User: I'm looking at a 70-residue minibinder on glutathione peroxidase from Tetrahymena thermophila. What kind of surface does it cover?
The target's sequence: MINGSEQIQSNASSLYELSAIDINGQNVSLKSFNNKKAIIVVNVACKCGLTSDHYTQLVGLYKQYKSQGLEVLAFPCNQFGEQEPWAESEILSYTQKTFNVDFPLFSKIDVNGENTHPIYKYLRRNSELFQNNSATKIPWNFAKFLIDGKTGKVISYFSPKVNPNEMEQQIKQLLQ
The starting binder: NHEFDGLTGEEMLDLMNETAKQKDPDKAQRVAEAMLASDVTDDQAFAAKQFLIPYYKDKGELRLAEKYAQ

The predicted pose of the binder on its target:
């Protein structure tokens, strides 16, 4: 049930109508990021074959473009191979120590299935994953969505097979 | 090996994730290898490889992990 398509309902018209619990347990309204020009939303995992390259590249993009209005919002998810098994405090410590992550991490969520987080209902509903009244499931760790910071609307979906650095040209367009 | 004969690629991917959830990573590895030997979609094969890379690294099988990282 984690692969394929499923019916998705979302009443949100913008990311900024939504909220999530950050990795420290605090509720965060995503409208607090409405001063950004470009936002990457990514589901992450610490024990995946993609982990090192994806975190390294996301950190690199963030370092280069944060001051110009890039934000990265990372959502740990344990639905793919059980590759995010640790508690939130361990995830935070490991990612900070190993990859120098300094963009926001959130508490662990579901991105597929009955308990899909409202943010991922919105993302899947409002991206190329949505066709014919259903949405393709997130296929694996490190699926990425690019968000227009001005509107909170989804610009592009990038599958786990696409490296974060491939997003750079579209990021730069939003930062102009 | 015919252990997972009769399963579609989608069913094998679900089984891989479920067996990992049940704390049986060795069975999940066997499912992932069966997926790669089967006629599965590119996304399904990619997912199987991304499971196998850290699995083989943890076992000290670095050549296998490198093989799947390509």
């Amino acid at each position: 049930m984690i692969n394929g398509s499923e019916q998705i309902q979302s009443n949100a018209s913008s990311l900024y109508e939504l909220s999530a619990i950050d990795i420290n347990g605090q509720n965060v309204s995503l409208k607090s990021f409405n001063n950004k020009k470009a936002i990457i939303v990514v589901n992450v995992a610490c024990k995946c074959g993609l982990t090192s390259d994806h975190y390294t590249q996301l950190v690199g993009l963030y370092k280069q473009y944060k001051s110009q209005g890039l934000e990265v919002l990372a959502f740990p998810c344990n639905q793919f191979g059980e590759q995010e098994p640790w508690a939130e405090s361990e995830i935070l410590s490991y990612t900070q120590k190993t990859f120098n992550v300094d963009f926001p991490l959130f508490s662990k969520i579901d991105v597929n299935g009955e308990n899909t987080h409202p943010i991922y209902k919105y993302l899947r509903r409002n991206s190329e994953l949505f066709q014919n009244n259903s949405a393709t499931k997130i296929p694996w760790n490190f699926a990425k969505f690019l968000i227009d910071g001005k509107t909170g609307k989804v610009i592009s979906y990038f599958s786990p097979k696409v490296n974060p650095n491939e997003m750079e040209q579209q990021i730069k367009q939003l930062l102009q | 090996n015919h252990e997972f004969d009769g399963l579609t690629g989608e069913e094998m991917l679900d089984l891989m994730n479920e067996t990992a959830k049940q704390k049986d990573p060795d069975k999940a590895q066997r499912v992932a290898e069966a997926m790669l030997a089967s006629d599965v979609t590119d996304d399904q094969a990619f997912a199987a490889k991304q499971f196998l890379i850290p699995y083989y690294k943890d076992k000290g099988e670095l050549r296998l992990a490198e093989k799947y990282a390509q």

Advisor: A patch built mostly from loops, with greasy and aromatic side chains, several glycines and a few lysines. The target's Trp140 sits at its centre, touched by the binder's Leu13 and Met16 from helix 1 and by Ala47, Gln50 and Phe51 from helix 3. On one side, the binder's Asn17, Ala20 and Lys21 meet the target's Phe80, Gly81 and Glu82. On another, the binder's Phe46 lies over the target's Leu50, Pro160 and Lys161, and its Asp43 forms a salt bridge with that lysine. Everything said here about structure or binding comes from computed predictions; none of it has been measured.

User: Evaluate Asp14Gln + Phe46Glu: better binder, worse binder, or equivalent? Asp14, on helix 1, has no steady target contact; Phe46, on helix 3, covers the target's Leu50, Pro160 and Lys161.

Advisor: Worse binder, by a large predicted margin, so the starting design stays the best. Glu46 keeps only Lys161. Gln50 gains contact with the target's Gly49 and a side-chain hydrogen bond to the backbone of its Leu50, yet the variant still does poorly. A charged side chain is probably a poor substitute beside leucine and proline, though Asp14Gln may contribute.

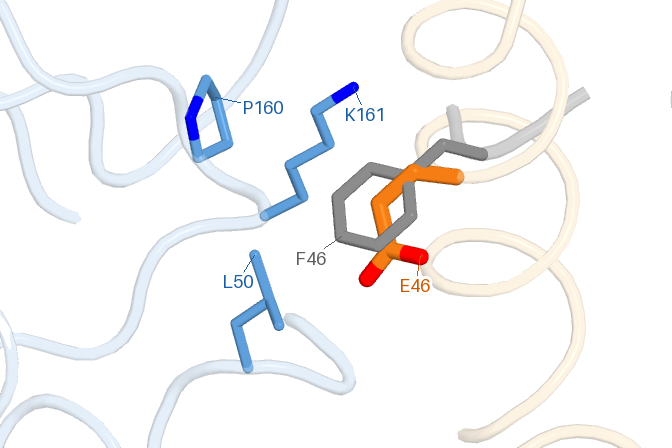
Close-up of Phe46Glu, with the old side chain gray, the new one orange and the target's Leu50, Pro160 and Lys161 blue. The close-ups each come from a single predicted structure, whose polar contacts are dashed; the text follows the consensus of the predictions, so the two can differ.

User: Does the Asp14Tyr + Phe46Tyr variant still hold onto the target as well as before? The same two positions change, but 46 stays aromatic.

Advisor: No, it is predicted to hold on far less well, and the starting design remains the best. The model gives no reliable placement for the new side chains, so there are no contacts to explain the drop. The pair also leaves open which mutation matters more.

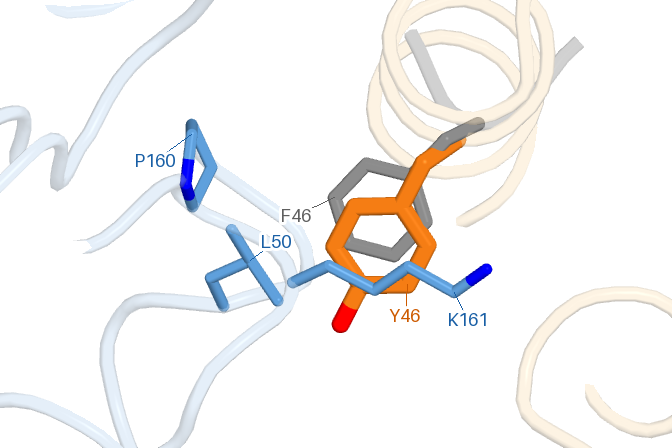
Close-up of Phe46Tyr near the target's Leu50, Pro160 and Lys161.

User: Determine whether the Asp43Ala + Gln50Asn variant retains, exceeds, or falls short of the binding of the best design so far. Both sit on helix 3. Asp43 pairs with the target's Lys161; Gln50 touches its Leu50 and Trp140, and its backbone hydrogen-bonds to Gln83.

Advisor: It falls far short in the prediction, and the best design is unchanged. The binder settles in a different pose, where neither Ala43 nor Asn50 has a steady target contact. Alanine cannot make a salt bridge, which may be part of the reason, but the two mutations can't be separated.

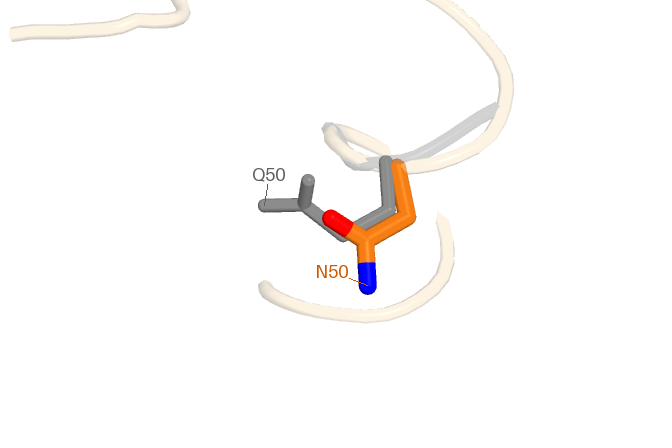
Close-up of Gln50Asn, with the old binder laid onto the new pose; no target residue is close enough to be drawn.

User: Pick the right word for the Met16Lys + Gln50Leu variant's binding: stronger or weaker? Met16, on helix 1, rests against the target's Trp140, which Gln50 also touches.

Advisor: Weaker, and by a lot, in the prediction; the starting design still leads. No trustworthy pose comes out, so the new contacts are unknown. Putting a charge where methionine met a tryptophan is a plausible cost, but Gln50Leu could be just as responsible.

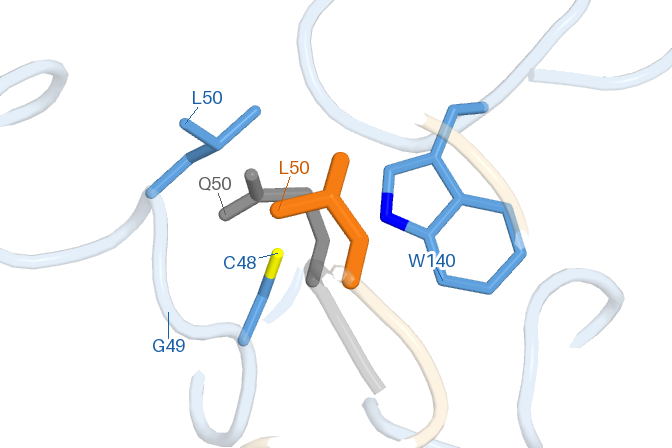
Close-up of Gln50Leu near the target's Cys48, Gly49, Leu50 and Trp140.

User: Should Lys23Glu + Phe46Trp be avoided? Lys23 is in a loop without steady target contact, and Phe46 covers the target's Leu50, Pro160 and Lys161.

Advisor: Yes, predicted binding drops sharply, and the best design stays as it was. The pose is again too uncertain to read. Tryptophan is bulkier than phenylalanine and may not fit, but the contacts can't confirm that, and Lys23Glu reverses a charge at the same time.

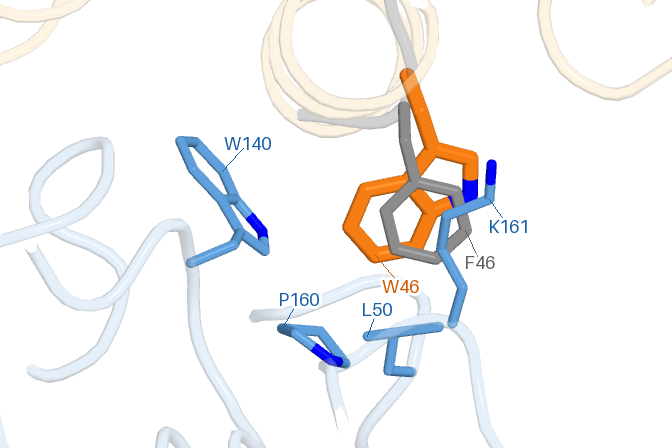
Close-up of Phe46Trp near the target's Leu50, Trp140, Pro160 and Lys161.

User: Evaluate Glu10Leu + Asp14Met: better binder, worse binder, or equivalent? Both are on helix 1. Glu10 only grazes the target's Gly4, and Asp14 has no steady contact.

Advisor: Worse binder, with a large predicted loss, so nothing is carried forward. Two acidic residues become greasy ones, and the model can no longer place the binder dependably. Their small contacts in the starting design don't account for so big a drop.

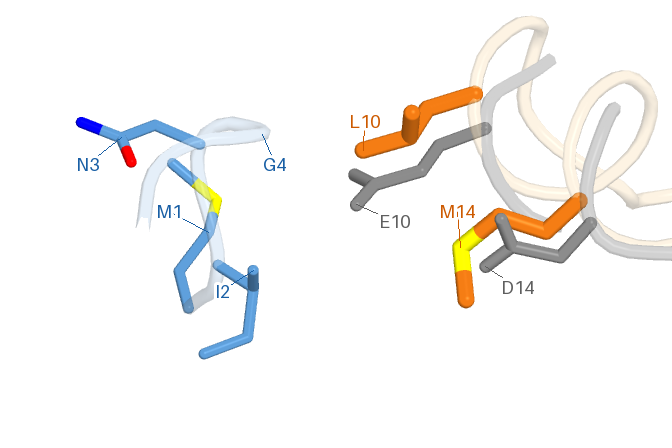
Close-up of Glu10Leu and Asp14Met near the target's Met1, Ile2, Asn3 and Gly4.

User: Does the Asn17His + Ala47Glu variant still hold onto the target as well as before? On helix 1, Asn17 touches the target's Phe80, and its side chain hydrogen-bonds to the backbone of Gly81. On helix 3, Ala47 sits against Trp140.

Advisor: No, it is expected to hold on much less well, and the starting design keeps its lead. The placement is unreliable, so no new contacts can be named. Glutamate is larger than alanine and charged, a likely poor match for the tryptophan, though the histidine may share the blame.

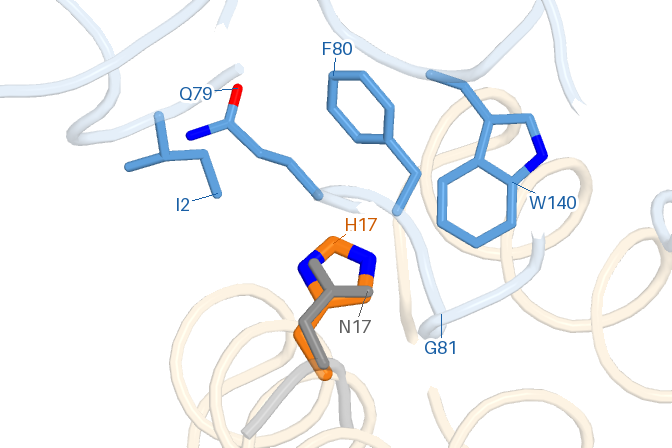
Close-up of Asn17His near the target's Ile2, Gln79, Phe80, Gly81 and Trp140.

User: Determine whether the Asp42Tyr + Phe46Asn variant retains, exceeds, or falls short of the binding of the best design so far. Asp42 has only a slight touch on the target's Lys161, while Phe46 covers that lysine, Leu50 and Pro160.

Advisor: It falls well short, according to the prediction, and the best design doesn't change. The model is unsure where the binder sits. Asparagine is smaller and more polar than phenylalanine, so it probably covers the greasy part of this patch less well, but Asp42Tyr is not ruled out as a cause.

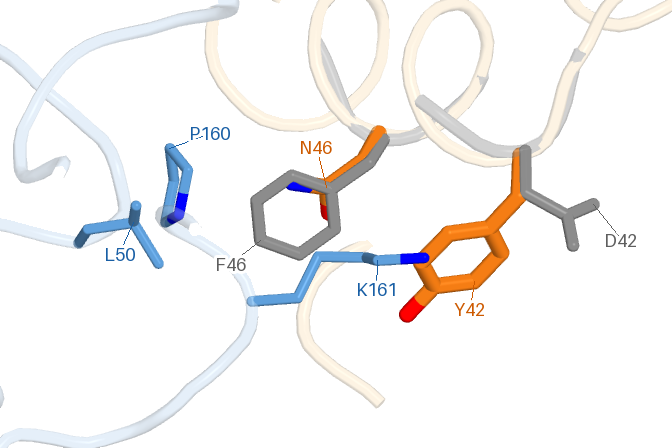
Close-up of Phe46Asn and Asp42Tyr, with the variant laid onto the earlier design's pose, near the target's Leu50, Pro160 and Lys161.

User: Pick the right word for the Leu13Gln + Asn17Tyr variant's binding: stronger or weaker? Leu13 leans on the target's Trp140; Asn17 touches Phe80 and bonds to the backbone of Gly81.

Advisor: Weaker, in a plain predicted loss, so the starting design stays ahead. Gln13 just grazes the target's Pro139. Tyr17 reaches Phe80 and Trp140 and hydrogen-bonds to the backbone of Pro139, but Met16 loses Trp140 and Ala20 loses Gly81. Polar glutamine likely suits the tryptophan less than leucine did, although the tyrosine changes the surroundings too.

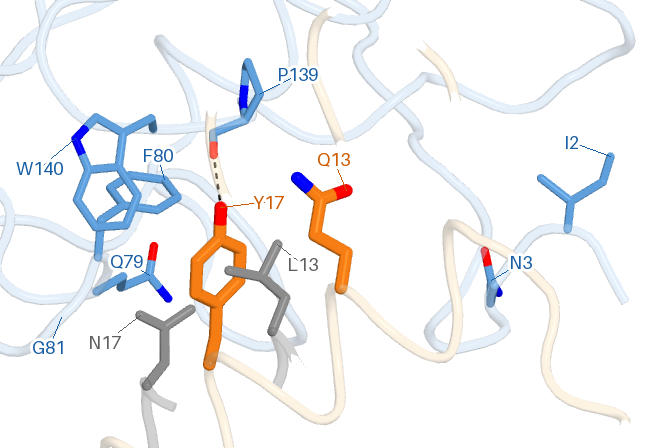
Close-up of Asn17Tyr and Leu13Gln near the target's Ile2, Asn3, Gln79, Phe80, Gly81, Pro139 and Trp140.

User: Should Glu10Pro + Phe51Gln be avoided? Glu10 grazes the target's Gly4, and Phe51, on helix 3, rests on Gly81 and Trp140.

Advisor: Yes, predicted binding falls a long way, and the best design is still the starting one. Pro10 gains contact with the target's Asn3 and Gly4, but Gln51 keeps only a faint hold on Gly81 and Trp140. Losing an aromatic ring there may well hurt; proline, which tends to disrupt helices, may hurt too.

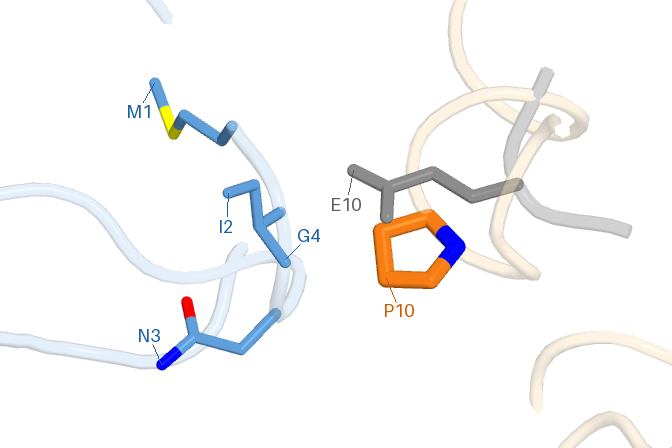
Close-up of Glu10Pro near the target's Met1, Ile2, Asn3 and Gly4.

User: Evaluate Glu10Leu + Phe46Trp: better binder, worse binder, or equivalent? Each has already appeared with a different partner. Glu10 grazes Gly4; Phe46 covers Leu50, Pro160 and Lys161, all on the target.

Advisor: Worse binder, again by a wide predicted margin, leaving the best design as it was. The pose can't be trusted, so the contacts explain nothing. Both mutations have now been in two poor variants, but neither has been seen alone.

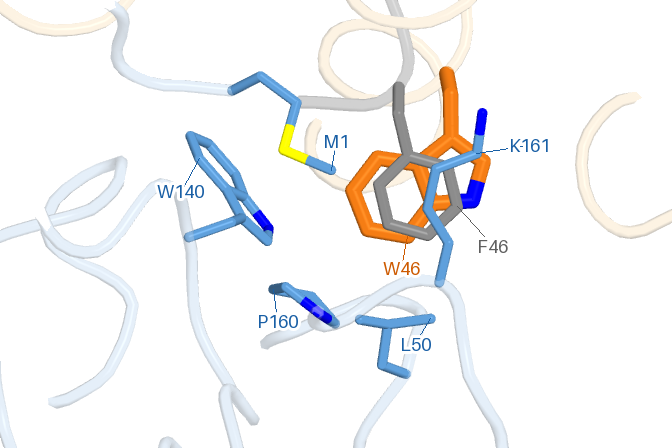
Close-up of Phe46Trp near the target's Met1, Leu50, Trp140, Pro160 and Lys161.

User: Does the Leu13Tyr + Pro54Gln variant still hold onto the target as well as before? Leu13 leans on the target's Trp140, and Pro54, on helix 3, lightly touches Lys47, Gly49 and Gln83.

Advisor: Yes, about as well, by prediction, but with no gain the starting design is kept. Tyr13 touches the target's Ile2, Asn3 and Trp140, with hydrogen bonds to Asn3 and to the backbone of Pro139. Gln54 meets Lys47, while Asn17 loses Phe80. The new contacts may simply offset the lost one.

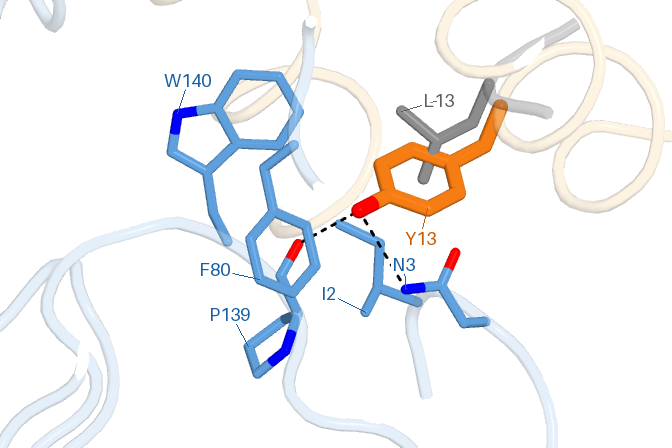
Close-up of Leu13Tyr near the target's Ile2, Asn3, Phe80, Pro139 and Trp140.

User: Determine whether the Asp43Trp + Pro54Trp variant retains, exceeds, or falls short of the binding of the best design so far. Asp43 pairs with the target's Lys161; Pro54 has its light contacts with Lys47, Gly49 and Gln83.

Advisor: It is predicted to fall far short, so the best design stands. No dependable pose emerges. Tryptophan has no negative charge to offer Lys161, a probable loss, but a second bulky tryptophan arrives at the same time.

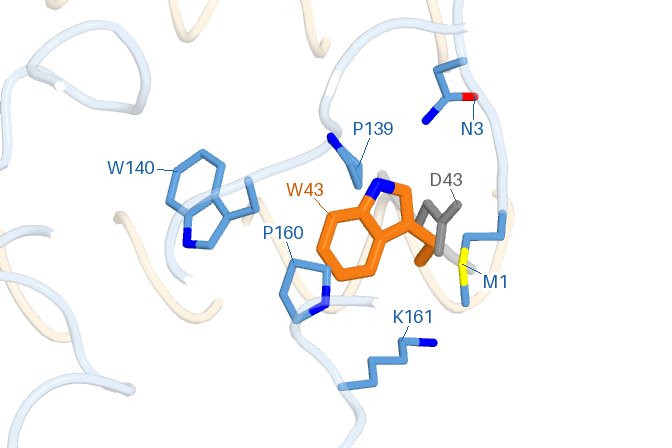
Close-up of Asp43Trp near the target's Met1, Asn3, Trp140, Pro160 and Lys161.

User: Pick the right word for the Leu13Phe + Thr19Ser variant's binding: stronger or weaker? Leu13 leans on the target's Trp140, and Thr19, also on helix 1, has no steady contact.

Advisor: Stronger, by a plain predicted margin. This becomes the best design so far, so Phe13 and Ser19 are carried forward. Phe13 touches the target's Ile2 as well as Trp140, while Asn17 loses Phe80. A larger, aromatic side chain probably suits this greasy spot; Ser19 still touches nothing steadily, but its share isn't isolated.

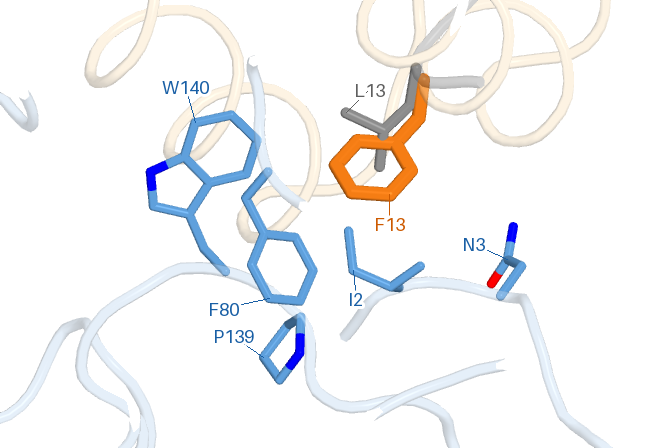
Close-up of Leu13Phe near the target's Ile2, Asn3, Phe80, Pro139 and Trp140.

User: Should Glu10Asp + Phe51Tyr be avoided, starting now from the design with Phe13 and Ser19? There, Glu10 touches the target's Asn3, and Phe51 rests on Gly81 and Trp140.

Advisor: Not necessarily; it's predicted to be neutral, and the Phe13 and Ser19 design is kept. Asp10 still touches Asn3 and adds a side-chain hydrogen bond to the backbone of Gly4. Tyr51 keeps both of the old contacts. Each swap preserves the main character of the side chain, acidic or aromatic, which fits the small change.

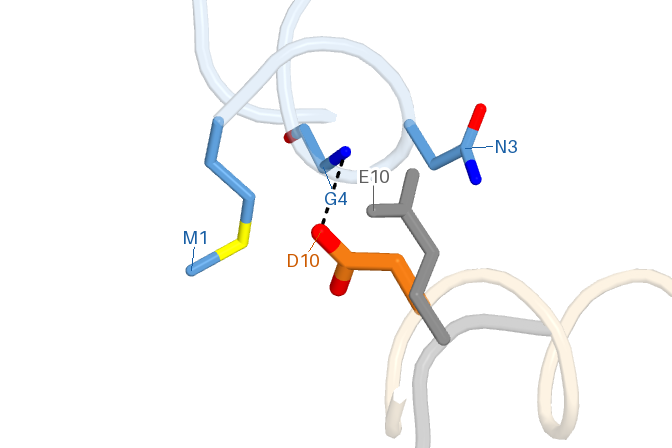
Close-up of Glu10Asp near the target's Met1, Asn3 and Gly4.

User: Evaluate Asp43Trp + Gln50Lys: better binder, worse binder, or equivalent? In the best design so far, Asp43 touches the target's Ile2 and pairs with Lys161. Gln50 touches Leu50 and Trp140, and its backbone bonds to Gln83.

Advisor: Worse binder, with a large predicted drop, so the best design holds. The binder shifts to another pose, where Trp43 lies against the target's Trp86, Glu90, Ser93 and Tyr94, and Lys50 merely brushes Tyr94. The salt bridge to Lys161 is gone, which may matter, but the mutations came together.

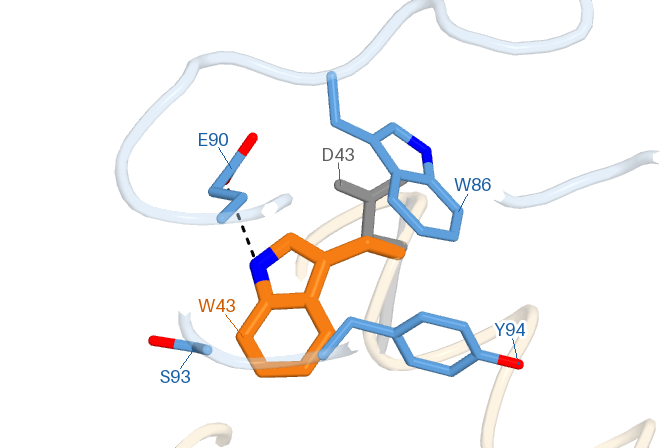
Close-up of Asp43Trp, with the old binder laid onto the new pose, near the target's Trp86, Glu90, Ser93 and Tyr94.

User: Does the Pro54Val + Leu62Arg variant still hold onto the target as well as before? Pro54 now touches the target's Lys47 and Cys48; Leu62, on helix 4, has no steady contact.

Advisor: Yes, and far better, by prediction. It becomes the best design so far, adding Val54 and Arg62 to Phe13 and Ser19. Val54 keeps Cys48 but not Lys47, Asp43 gains Pro139, and the bond from Gln50's backbone to Gln83 is lost. Arg62 has no steady target contact. These modest shifts don't explain so large a gain, and neither mutation can be credited alone.

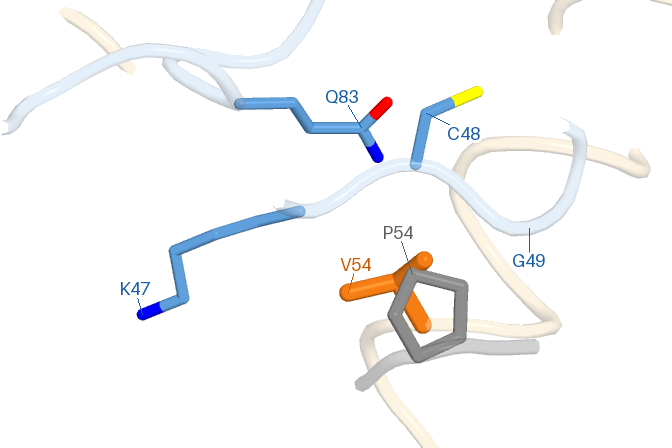
Close-up of Pro54Val near the target's Lys47, Cys48, Gly49 and Gln83.

User: So which design is the overall best, and what does it teach about this target?

Advisor: It is that last variant, which differs from the start by Leu13Phe, Thr19Ser, Pro54Val and Leu62Arg, and is predicted to bind far better.
The overall best sequence: NHEFDGLTGEEMFDLMNESAKQKDPDKAQRVAEAMLASDVTDDQAFAAKQFLIVYYKDKGERRLAEKYAQ

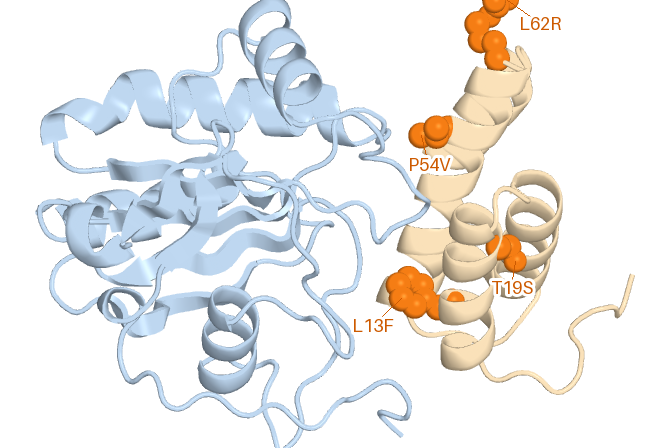
The whole final complex, target pale blue and binder pale orange, with the side chains that differ from the start as orange spheres.

User: What does this target want from a binder, then?

Advisor: The predictions favor a greasy, partly aromatic core around the target's Trp140. At 13, phenylalanine looks best, tyrosine holds level, and glutamine appears in a weaker variant. At 51, an aromatic ring seems to be enough, since tyrosine is tolerated. Met16 and the small Ala47 are best left alone, though the one charged replacement tried at each came with a partner.

Phe46 seems the most particular: glutamate, tyrosine, tryptophan and asparagine all appear in much weaker variants, always paired with another mutation. Keep Asp43 for Lys161, and keep Gln50, whose every replacement came in a variant that did far worse. Asn17, bonded to the backbone of Gly81, is also safer kept.

Acidic residues suit positions 10 and 14. In the final model, Glu10 and Asp14 both form salt bridges with the target's Lys137, and only aspartate at 10 kept pace. At 54, valine is in the best design and glutamine in a neutral one, while tryptophan is in a poor one. Above all, avoid putting charge into the greasy core or removing the acids that face the lysines. Since every variant changed two residues, these remain leanings rather than rules.